The target is an ABM domain-containing protein from Actinomycetes. Its site is a patchwork of helix, strand and loop, with aromatic and other nonpolar side chains among charged ones. The binder is a nanobody, numbered sequentially along its chain rather than by an antibody convention. All structures and binding changes here are computed predictions, not observations.

Target sequence: MSTERHIAIAQYRVKAGGEEKFKDVLRQHSATLRALGLITERPVEVFLGTERKLEGPFFVEIFEWAGGEEAVGLAHTHPQVTALWETIGELCEPRGGKPMFEFVGVAPLSLS

Starting nanobody: EVQLVESGGGLVQAGGSLRLSCVASGITISGRIFAWYRQPPGNERDWVATILGRRTFYADSVKGRFTVSRDNAKNTLYLQMNSLEPEDTATYYCWDYLRNIWGQGTLVTVSS

Modelled complex:
């Protein structure tokens, strides 16, 4: 059970005007996680989105942690990763009572 | 195995102060992303504050009145709440952002 798949759905509330810089930092984020072996070979997906009743740039990043909770723990303590998350936080803003960014963990569910 | 335990809640008069503590076990808090949420009676959990490395972020409703901090030696997060208002009455939770782990909560009641 400790090898359950961990897909992260990261949600970012980006400050208006900072979209291009944010995309560059996000590219560094996925490249860094991959170089450190913290994510699987699942393609990292990035989306532009909207939130009901909220205005402003909203980005979604989807990736899979390699090794589940162990990879999450290592990312938390790795200086390169935490520095990137600090930069991401500065490019983002709280919106509608929600924090500047959130990571939601999901696992595949079979409906067949 | 990983636990977050909040304490420091209680009854306080409007205009007063409280400091909440969140003691972590099974993980170290250094470098990790943690948040405080609150759930007013009969309402949903609302984001209050996030600590990310050396940076802190606050909901508009508490900015200037609340301060989040951490003491790595004690493996403890704090929420200093000043100038409390009746609208701050809620159960306060600390939350490990990436592992999606919540504490049990501590009740704060602010009377007029």
């Amino acid at each position: 059970m400790s090898t359950e798949r961990h897909i992260a759905i990261a949600q970012y509330r980006v400050k208006a005007g900072g979209e291009e810089k944010f995309k560059d930092v996000l590219r560094q984020h996925s490249a860094t996680l991959r170089a450190l072996g913290l994510i699987t070979e699942r393609p990292v997906e990035v989306f532009l989105g909207t939130e009901r009743k909220l205005e402003g740039p909203f980005f979604v990043e989807i990736f899979e942690w390699a090794g589940g909770e162990e990879a999450v723990g290592l990312a938390h303590t790795h200086p390169q990763v935490t520095a990137l998350w600090e930069t991401i936080g500065e490019l983002c803003e709280p919106r509608g009572g929600k924090p500047m960014f959130e990571f939601v963990g999901v696992a595949p569910l079979s409906l067949s | 195995e990983v636990q977050l335990v909040e304490s420091g809640g209680g009854l306080v008069q409007a205009g007063g102060s409280l400091r909440l503590s969140c003691v972590a076990s099974g993980i170290t808090i250094s470098g990790r992303i943690f948040a405080w949420y609150r759930q007013p009676p009969g309402n949903e959990r609302d984001w209050v504050a996030t600590i990310l490395g050396r940076r802190t972020f606050y909901a508009d409703s508490v900015k200037g009145r609340f301060t989040v901090s951490r003491d790595n030696a004690k493996n403890t997060l704090y929420l200093q709440m000043n100038s409390l208002e009746p609208e701050d009455t809620a159960t306060y939770y600390c939350w490990d952002y990436l592992r999606n782990i919540w504490g049990q909560g501590t009740l704060v009641t602010v009377s007029s």

The first mutant carries I33M in CDR1 and N100L in CDR3. Binder Ile33 rests against target Trp85 and Phe101, while binder Asn100 has no steady partner. The predicted consequence is strengthened binding, and both swaps are kept. Met33 retains the aromatic contacts and Leu100 reaches target Phe103, plausibly burying more nonpolar surface.

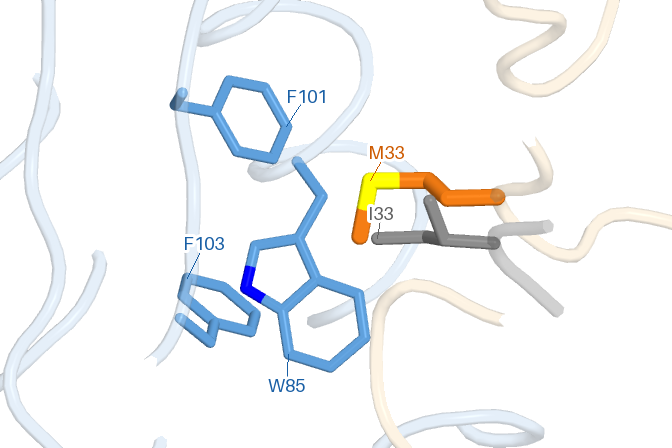
I33M near target Trp85, Phe101 and Phe103, with the old side chain gray, the new one orange and target residues blue. Throughout, dashed lines are the polar contacts of just the one model drawn; the text follows the consensus of the predictions, so the two can differ.

Next come R32N, Y97W and L98Y. Binder Arg32 hydrogen-bonds to target His76, and binder Tyr97 to the backbone of target Phe101; binder Leu98 sits among target Val72, His76, Trp85 and Phe103. With these swaps, the binder is predicted to hold the target less firmly. Asn32 and Tyr98 keep their partners, but Trp97 trades target Phe101 for Glu102, and binder Met33 loses target Trp85. The larger rings may disturb the fit.

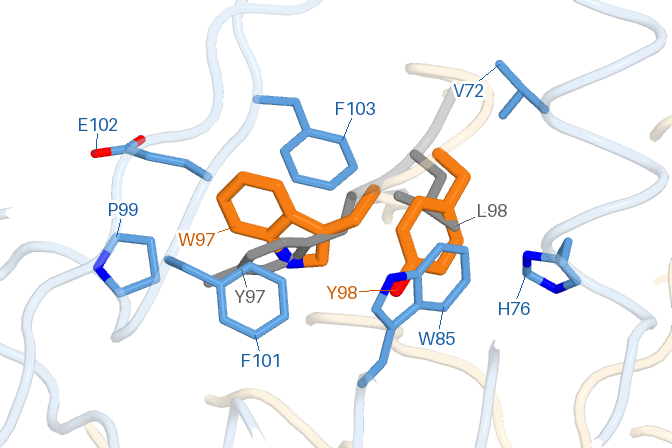
L98Y and Y97W near target His76, Trp85, Phe101 and Phe103.

T50I and L98D replace binder Thr50, which touches target Met100 from CDR2, and Leu98 in its largely nonpolar pocket. Introduced into the best design so far, they produce a predicted loss in binding. The complex cannot be modelled reliably, though burying a charged aspartate is a plausible cost.

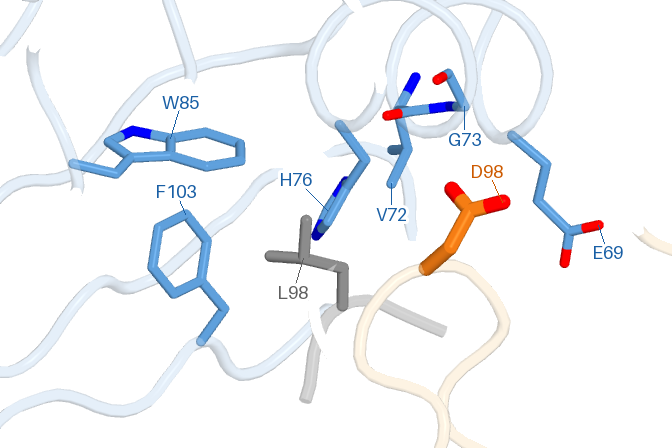
L98D near target Val72, His76, Trp85 and Phe103.

Y97R, L98F and R99S alter binder Tyr97 beside target Phe101, the pocket residue Leu98, and Arg99, which forms a salt bridge with target Glu69. Relative to the best design so far, they make the modelled interaction much weaker. The binder's placement is too uncertain for contacts to explain why.

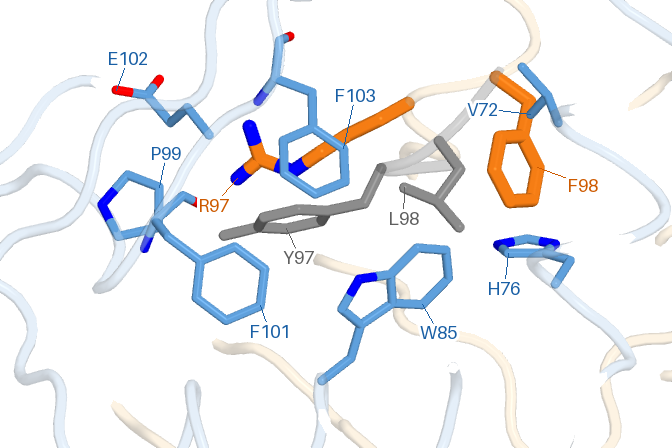
L98F and Y97R, laid onto the earlier design's pose, near target Trp85, Phe101 and Phe103.

In CDR2, L52Y and F57L change binder Leu52, against target Trp85, Glu86 and Phe101, and binder Phe57, against target Gly89 and Met100. This mutant should, by prediction, bind far less avidly than the best design so far. No trustworthy arrangement emerges, so crowding by tyrosine and lost coverage with leucine are only guesses.

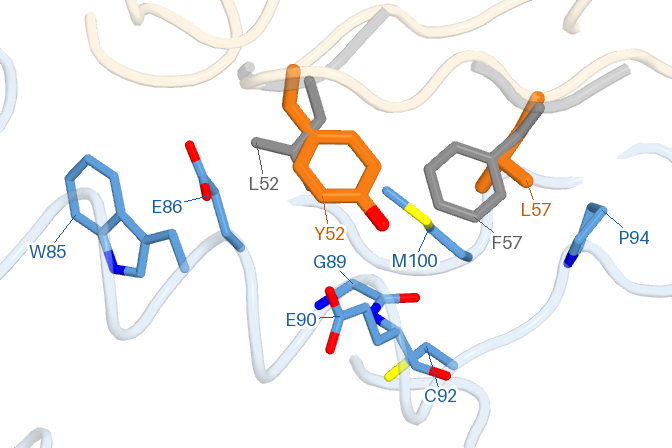
L52Y and F57L near target Trp85, Glu86, Gly89 and Met100.

L52I and R55L change that same leucine and binder Arg55, the salt-bridge partner of target Glu90. For predicted binding, the pair is highly beneficial, and it is carried forward. Ile52 touches only target Phe101, Leu55 lies along target Glu86, Gly89 and Glu90, and binder Phe57 gains target Pro94. Covering this helix face, open where glycine has no side chain, may be worth more than the salt bridge.

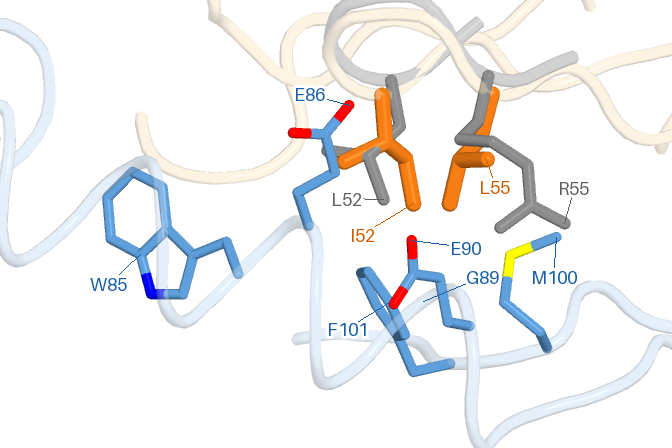
L52I and R55L near target Glu86, Gly89, Glu90 and Phe101.

R32A and L98M remove binder Arg32, hydrogen-bonded to target His76, and Leu98 from its pocket. The computed consequence is greatly strengthened binding, so both stay. Ala32 only grazes the histidine, while Met98 trades target Val72 for Trp65 and keeps His76, Trp85 and Phe103. Binder Ile52 gains target Trp85 and Glu86, and binder Leu100 gains target Val104. Flexible methionine may let the surfaces settle together, offsetting the loss of the Tyr97 hydrogen bond and Arg99 salt bridge from the binder's CDR3.

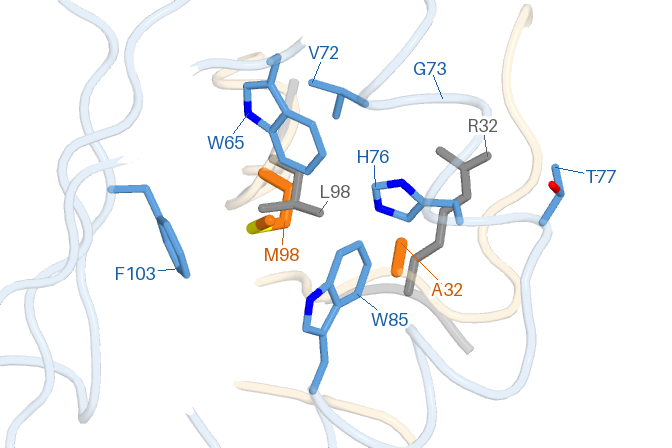
L98M and R32A near target Trp65, His76, Trp85 and Phe103.

S30R and G31N lie at the CDR1 rim, where binder Ser30 brushes target His76 and binder Gly31 brushes target His76, Thr82 and Trp85. With them, the modelled binder holds the target about as firmly, and neither is kept. Arg30 finds no lasting partner and Asn31 meets target Thr82, apparently too peripheral to matter much.

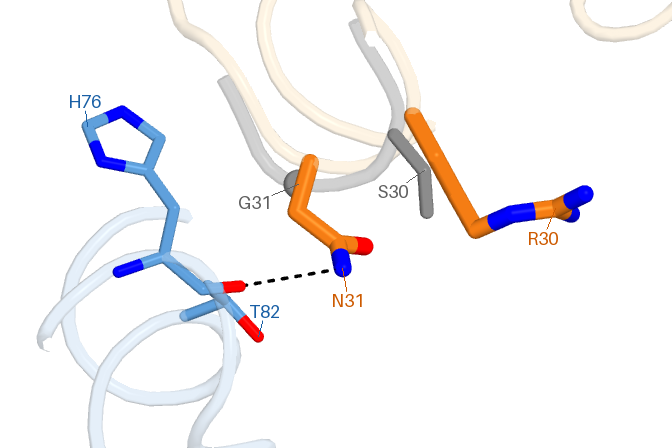
G31N and S30R near target His76 and Thr82.

T50V and L55S replace binder Thr50, against target Met100, and Leu55, along the target helix. Introduced into the best design so far, they produce a large predicted loss in binding. Val50 keeps its contact, but Ser55 hardly reaches target Glu86 and Glu90, and binder Phe57 loses target Pro94. Binder Tyr97 regains its hydrogen bond, yet this seemingly cannot repay the uncovered helix.

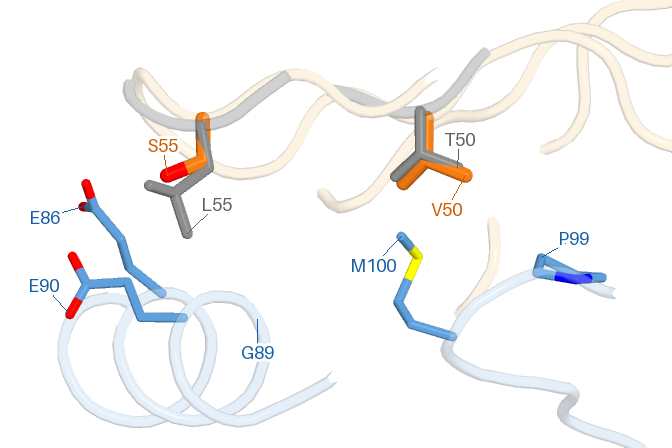
L55S and T50V near target Glu86, Gly89, Glu90 and Met100.

M33Y and F57R change binder Met33, against target Trp85, Phe101 and Phe103, and binder Phe57, against target Pro94 and Met100. Relative to the best design so far, they make the computed interaction weaker. Tyr33 adds hydrogen bonds but leaves target Trp85. Arg57 bonds to the target backbone at Gly89 and Cys92, yet approaches target Lys15. Charge repulsion and rearranged packing may outweigh the new bonds.

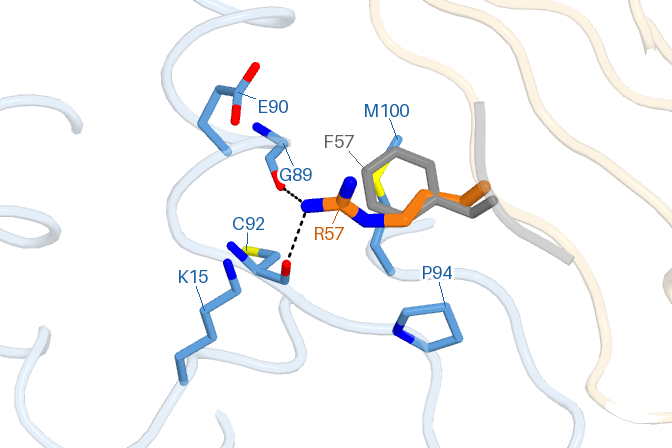
F57R near target Lys15, Gly89, Cys92, Pro94 and Met100.

G31N returns at the rim, with R54K; binder Arg54 holds target Glu86 through a salt bridge and a backbone hydrogen bond. This mutant is expected to bind much as the best design so far does, and is set aside. Asn31 meets target Thr82, and Lys54 keeps only the backbone bond, suggesting that the salt bridge contributes little.

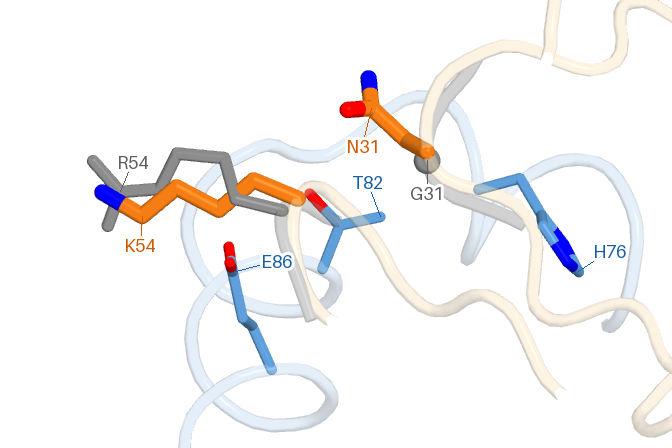
G31N and R54K near target His76, Thr82 and Glu86.

G31R and Y97V replace the binder's rim glycine and Tyr97, now against target Phe101 and Phe103. For predicted binding, they are about neutral, and neither is retained. Arg31 meets target Thr82, while Val97 keeps only target Phe103, which binder Met33 loses. The tyrosine ring looks dispensable, unless the arginine compensates.

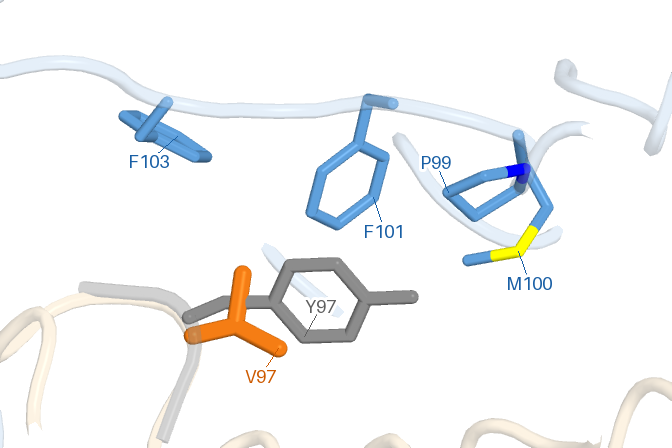
Y97V near target Phe101 and Phe103.

S30A and F57Y alter binder Ser30, skimming target His76, and Phe57, over target Pro94 and Met100. The modelled consequence is roughly preserved binding, and the best design so far stands. Ala30 stays marginal. Tyr57 keeps the ring contacts and hydrogen-bonds to the backbone of target Gly89, perhaps only repaying the cost of shedding water.

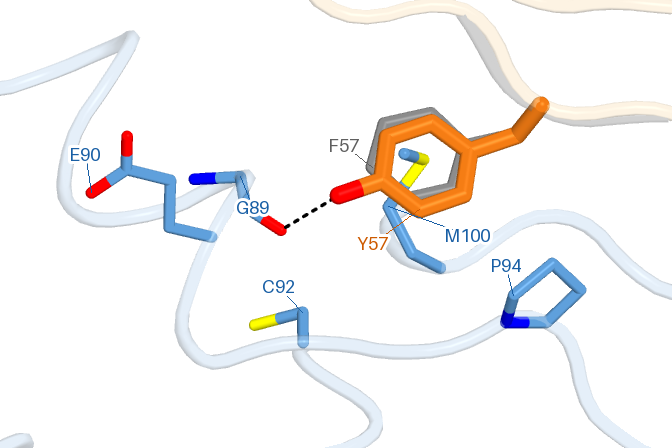
F57Y near target Gly89, Pro94 and Met100.

S30V and Y97T revisit the binder's rim serine and the tyrosine beside target Phe101 and Phe103. With them, the binder is predicted to hold on about as firmly, and they are not adopted. Val30 still only skims target His76 and Thr97 keeps target Phe103, further suggesting that a small branched residue suffices there.

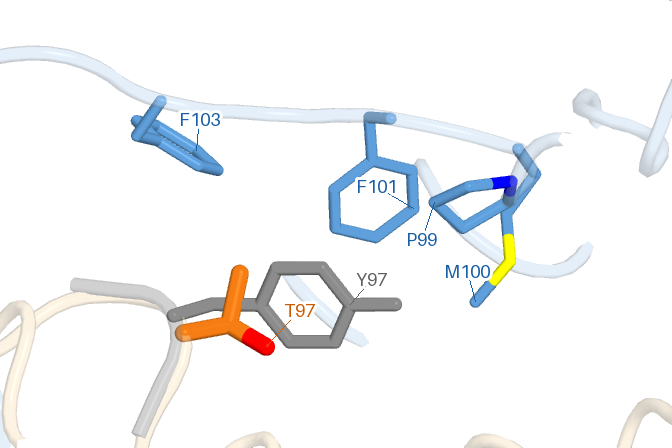
Y97T near target Phe101 and Phe103.

S30L and M33Y change that serine and binder Met33, among the target's aromatic rings. Introduced into the best design so far, they produce a steep predicted loss in binding. Leu30 grazes target His76 and Thr77. Tyr33 abandons target Phe101 and Phe103, touching His76, Thr82 and Trp85, while binder Met98 loses target Trp65. In both mutants carrying it, Tyr33 seems unable to span the rings as methionine does.

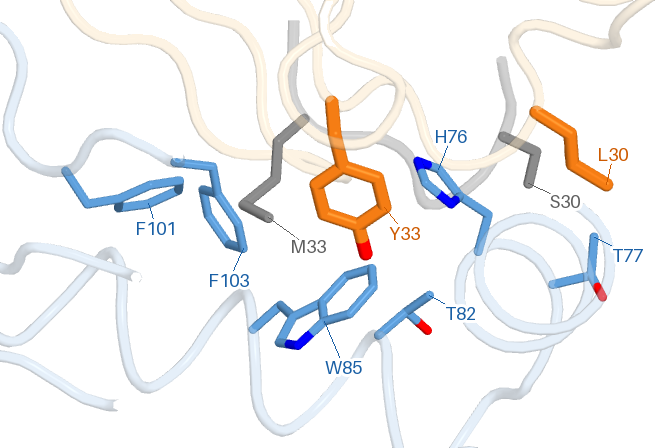
M33Y and S30L near target His76, Thr82, Trp85, Phe101 and Phe103.

G31N, F34L and I52V alter the binder's rim glycine, Phe34, which has no steady target contact, and Ile52, against target Trp85 and Glu86. Relative to the best design so far, they make the predicted interaction stronger, and all are kept. Asn31 now meets target His76, Val52 shifts to target Phe101, and Leu34 stays out of contact. Since G31N brought no gain in earlier pairings, the smaller side chains may help seat the loops, but the contacts do not settle this.

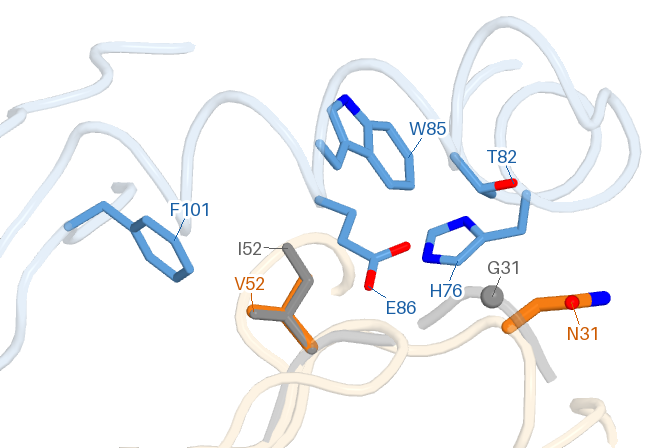
I52V and G31N near target His76, Trp85 and Phe101.

L55S, M98F and L100A replace binder Leu55 on the target helix, Met98 in the pocket, and Leu100 against target Phe103 and Val104. This mutant is expected to bind far less avidly than the best design so far. Ser55 only brushes target Glu90, Phe98 loses target His76, Ala100 loses its partners, and binder Phe57 again leaves target Pro94. Thinner coverage across the site is the likely cause.

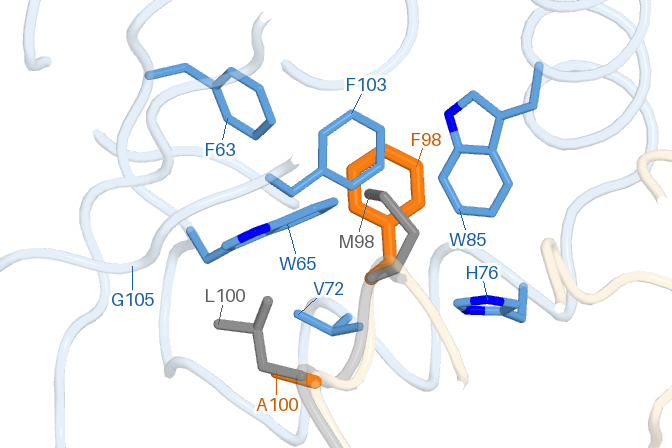
M98F and L100A near target Trp65, His76, Trp85 and Phe103.

M33W, T50Y and F57L change binder Met33 among the rings, Thr50 against target Met100 and Phe101, and Phe57 over target Gly89, Pro94 and Met100. For predicted binding, they are severely detrimental. Trp33 and Tyr50 reach no new partners, Leu57 keeps only target Met100, and binder Leu55 loses target Glu86. The center may be overfilled while the edge is uncovered.

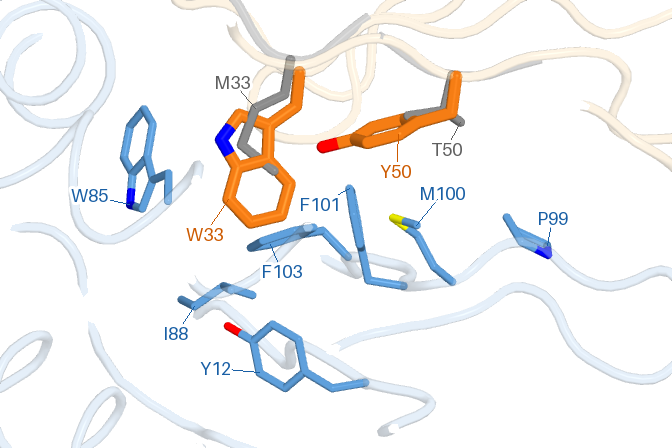
M33W and T50Y near target Trp85, Met100, Phe101 and Phe103.

V52L, M98F and L100A replace binder Val52, against target Phe101, along with the pocket methionine and the leucine beside target Phe103 and Val104. The predicted consequence is weakened binding. Leu52 adds target Trp85 and Glu86 and Phe98 keeps the pocket contacts, but Ala100 is out of reach and binder Met33 loses target Trp85. The drop is milder than when L55S accompanied these CDR3 swaps, consistent with binder Leu55 mattering.

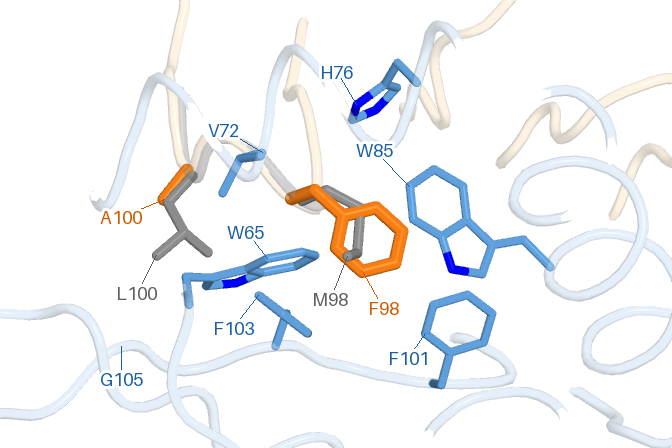
M98F and L100A near target Trp65, Trp85, Phe101 and Phe103.

The best design overall carries G31N, R32A, I33M, F34L, L52V, R55L, L98M and N100L. It is predicted to bind far better than the start, with a confidently modelled interface.

Final nanobody: EVQLVESGGGLVQAGGSLRLSCVASGITISNAMLAWYRQPPGNERDWVATIVGRLTFYADSVKGRFTVSRDNAKNTLYLQMNSLEPEDTATYYCWDYMRLIWGQGTLVTVSS

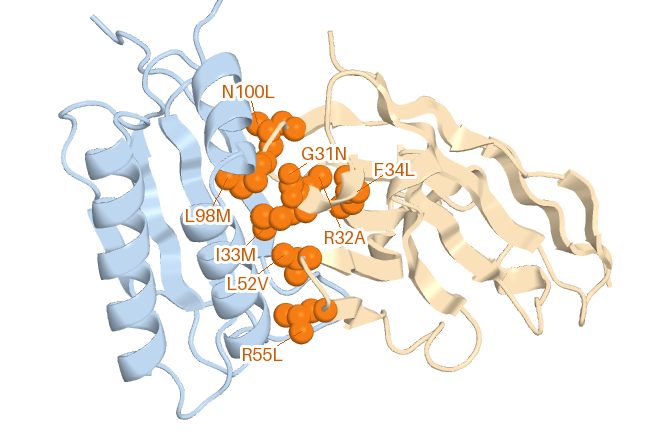
The final complex, with the target pale blue, the binder pale orange and side chains that differ from the start as orange spheres.

The predictions favor fitted nonpolar coverage of this target, though swaps made in groups leave individual credit uncertain. Target Trp65, Trp85, Phe101 and Phe103 are best served by flexible methionines at binder positions 33 and 98, with valine at 52 and leucine at 100 alongside. The helix face around target Gly89 favors leucine at binder 55. Target Pro94 and Met100 favor phenylalanine or tyrosine at binder 57, supported by Thr50 and the untested framework Trp47. Binder positions 30, 31 and 97 tolerate variety, and salt bridges appear expendable. The predictions argue against bulky rings at binder 33, 50, 52 and 98, charge in the pocket, arginine near target Lys15, and trimming the side chains at binder 55, 57 and 100.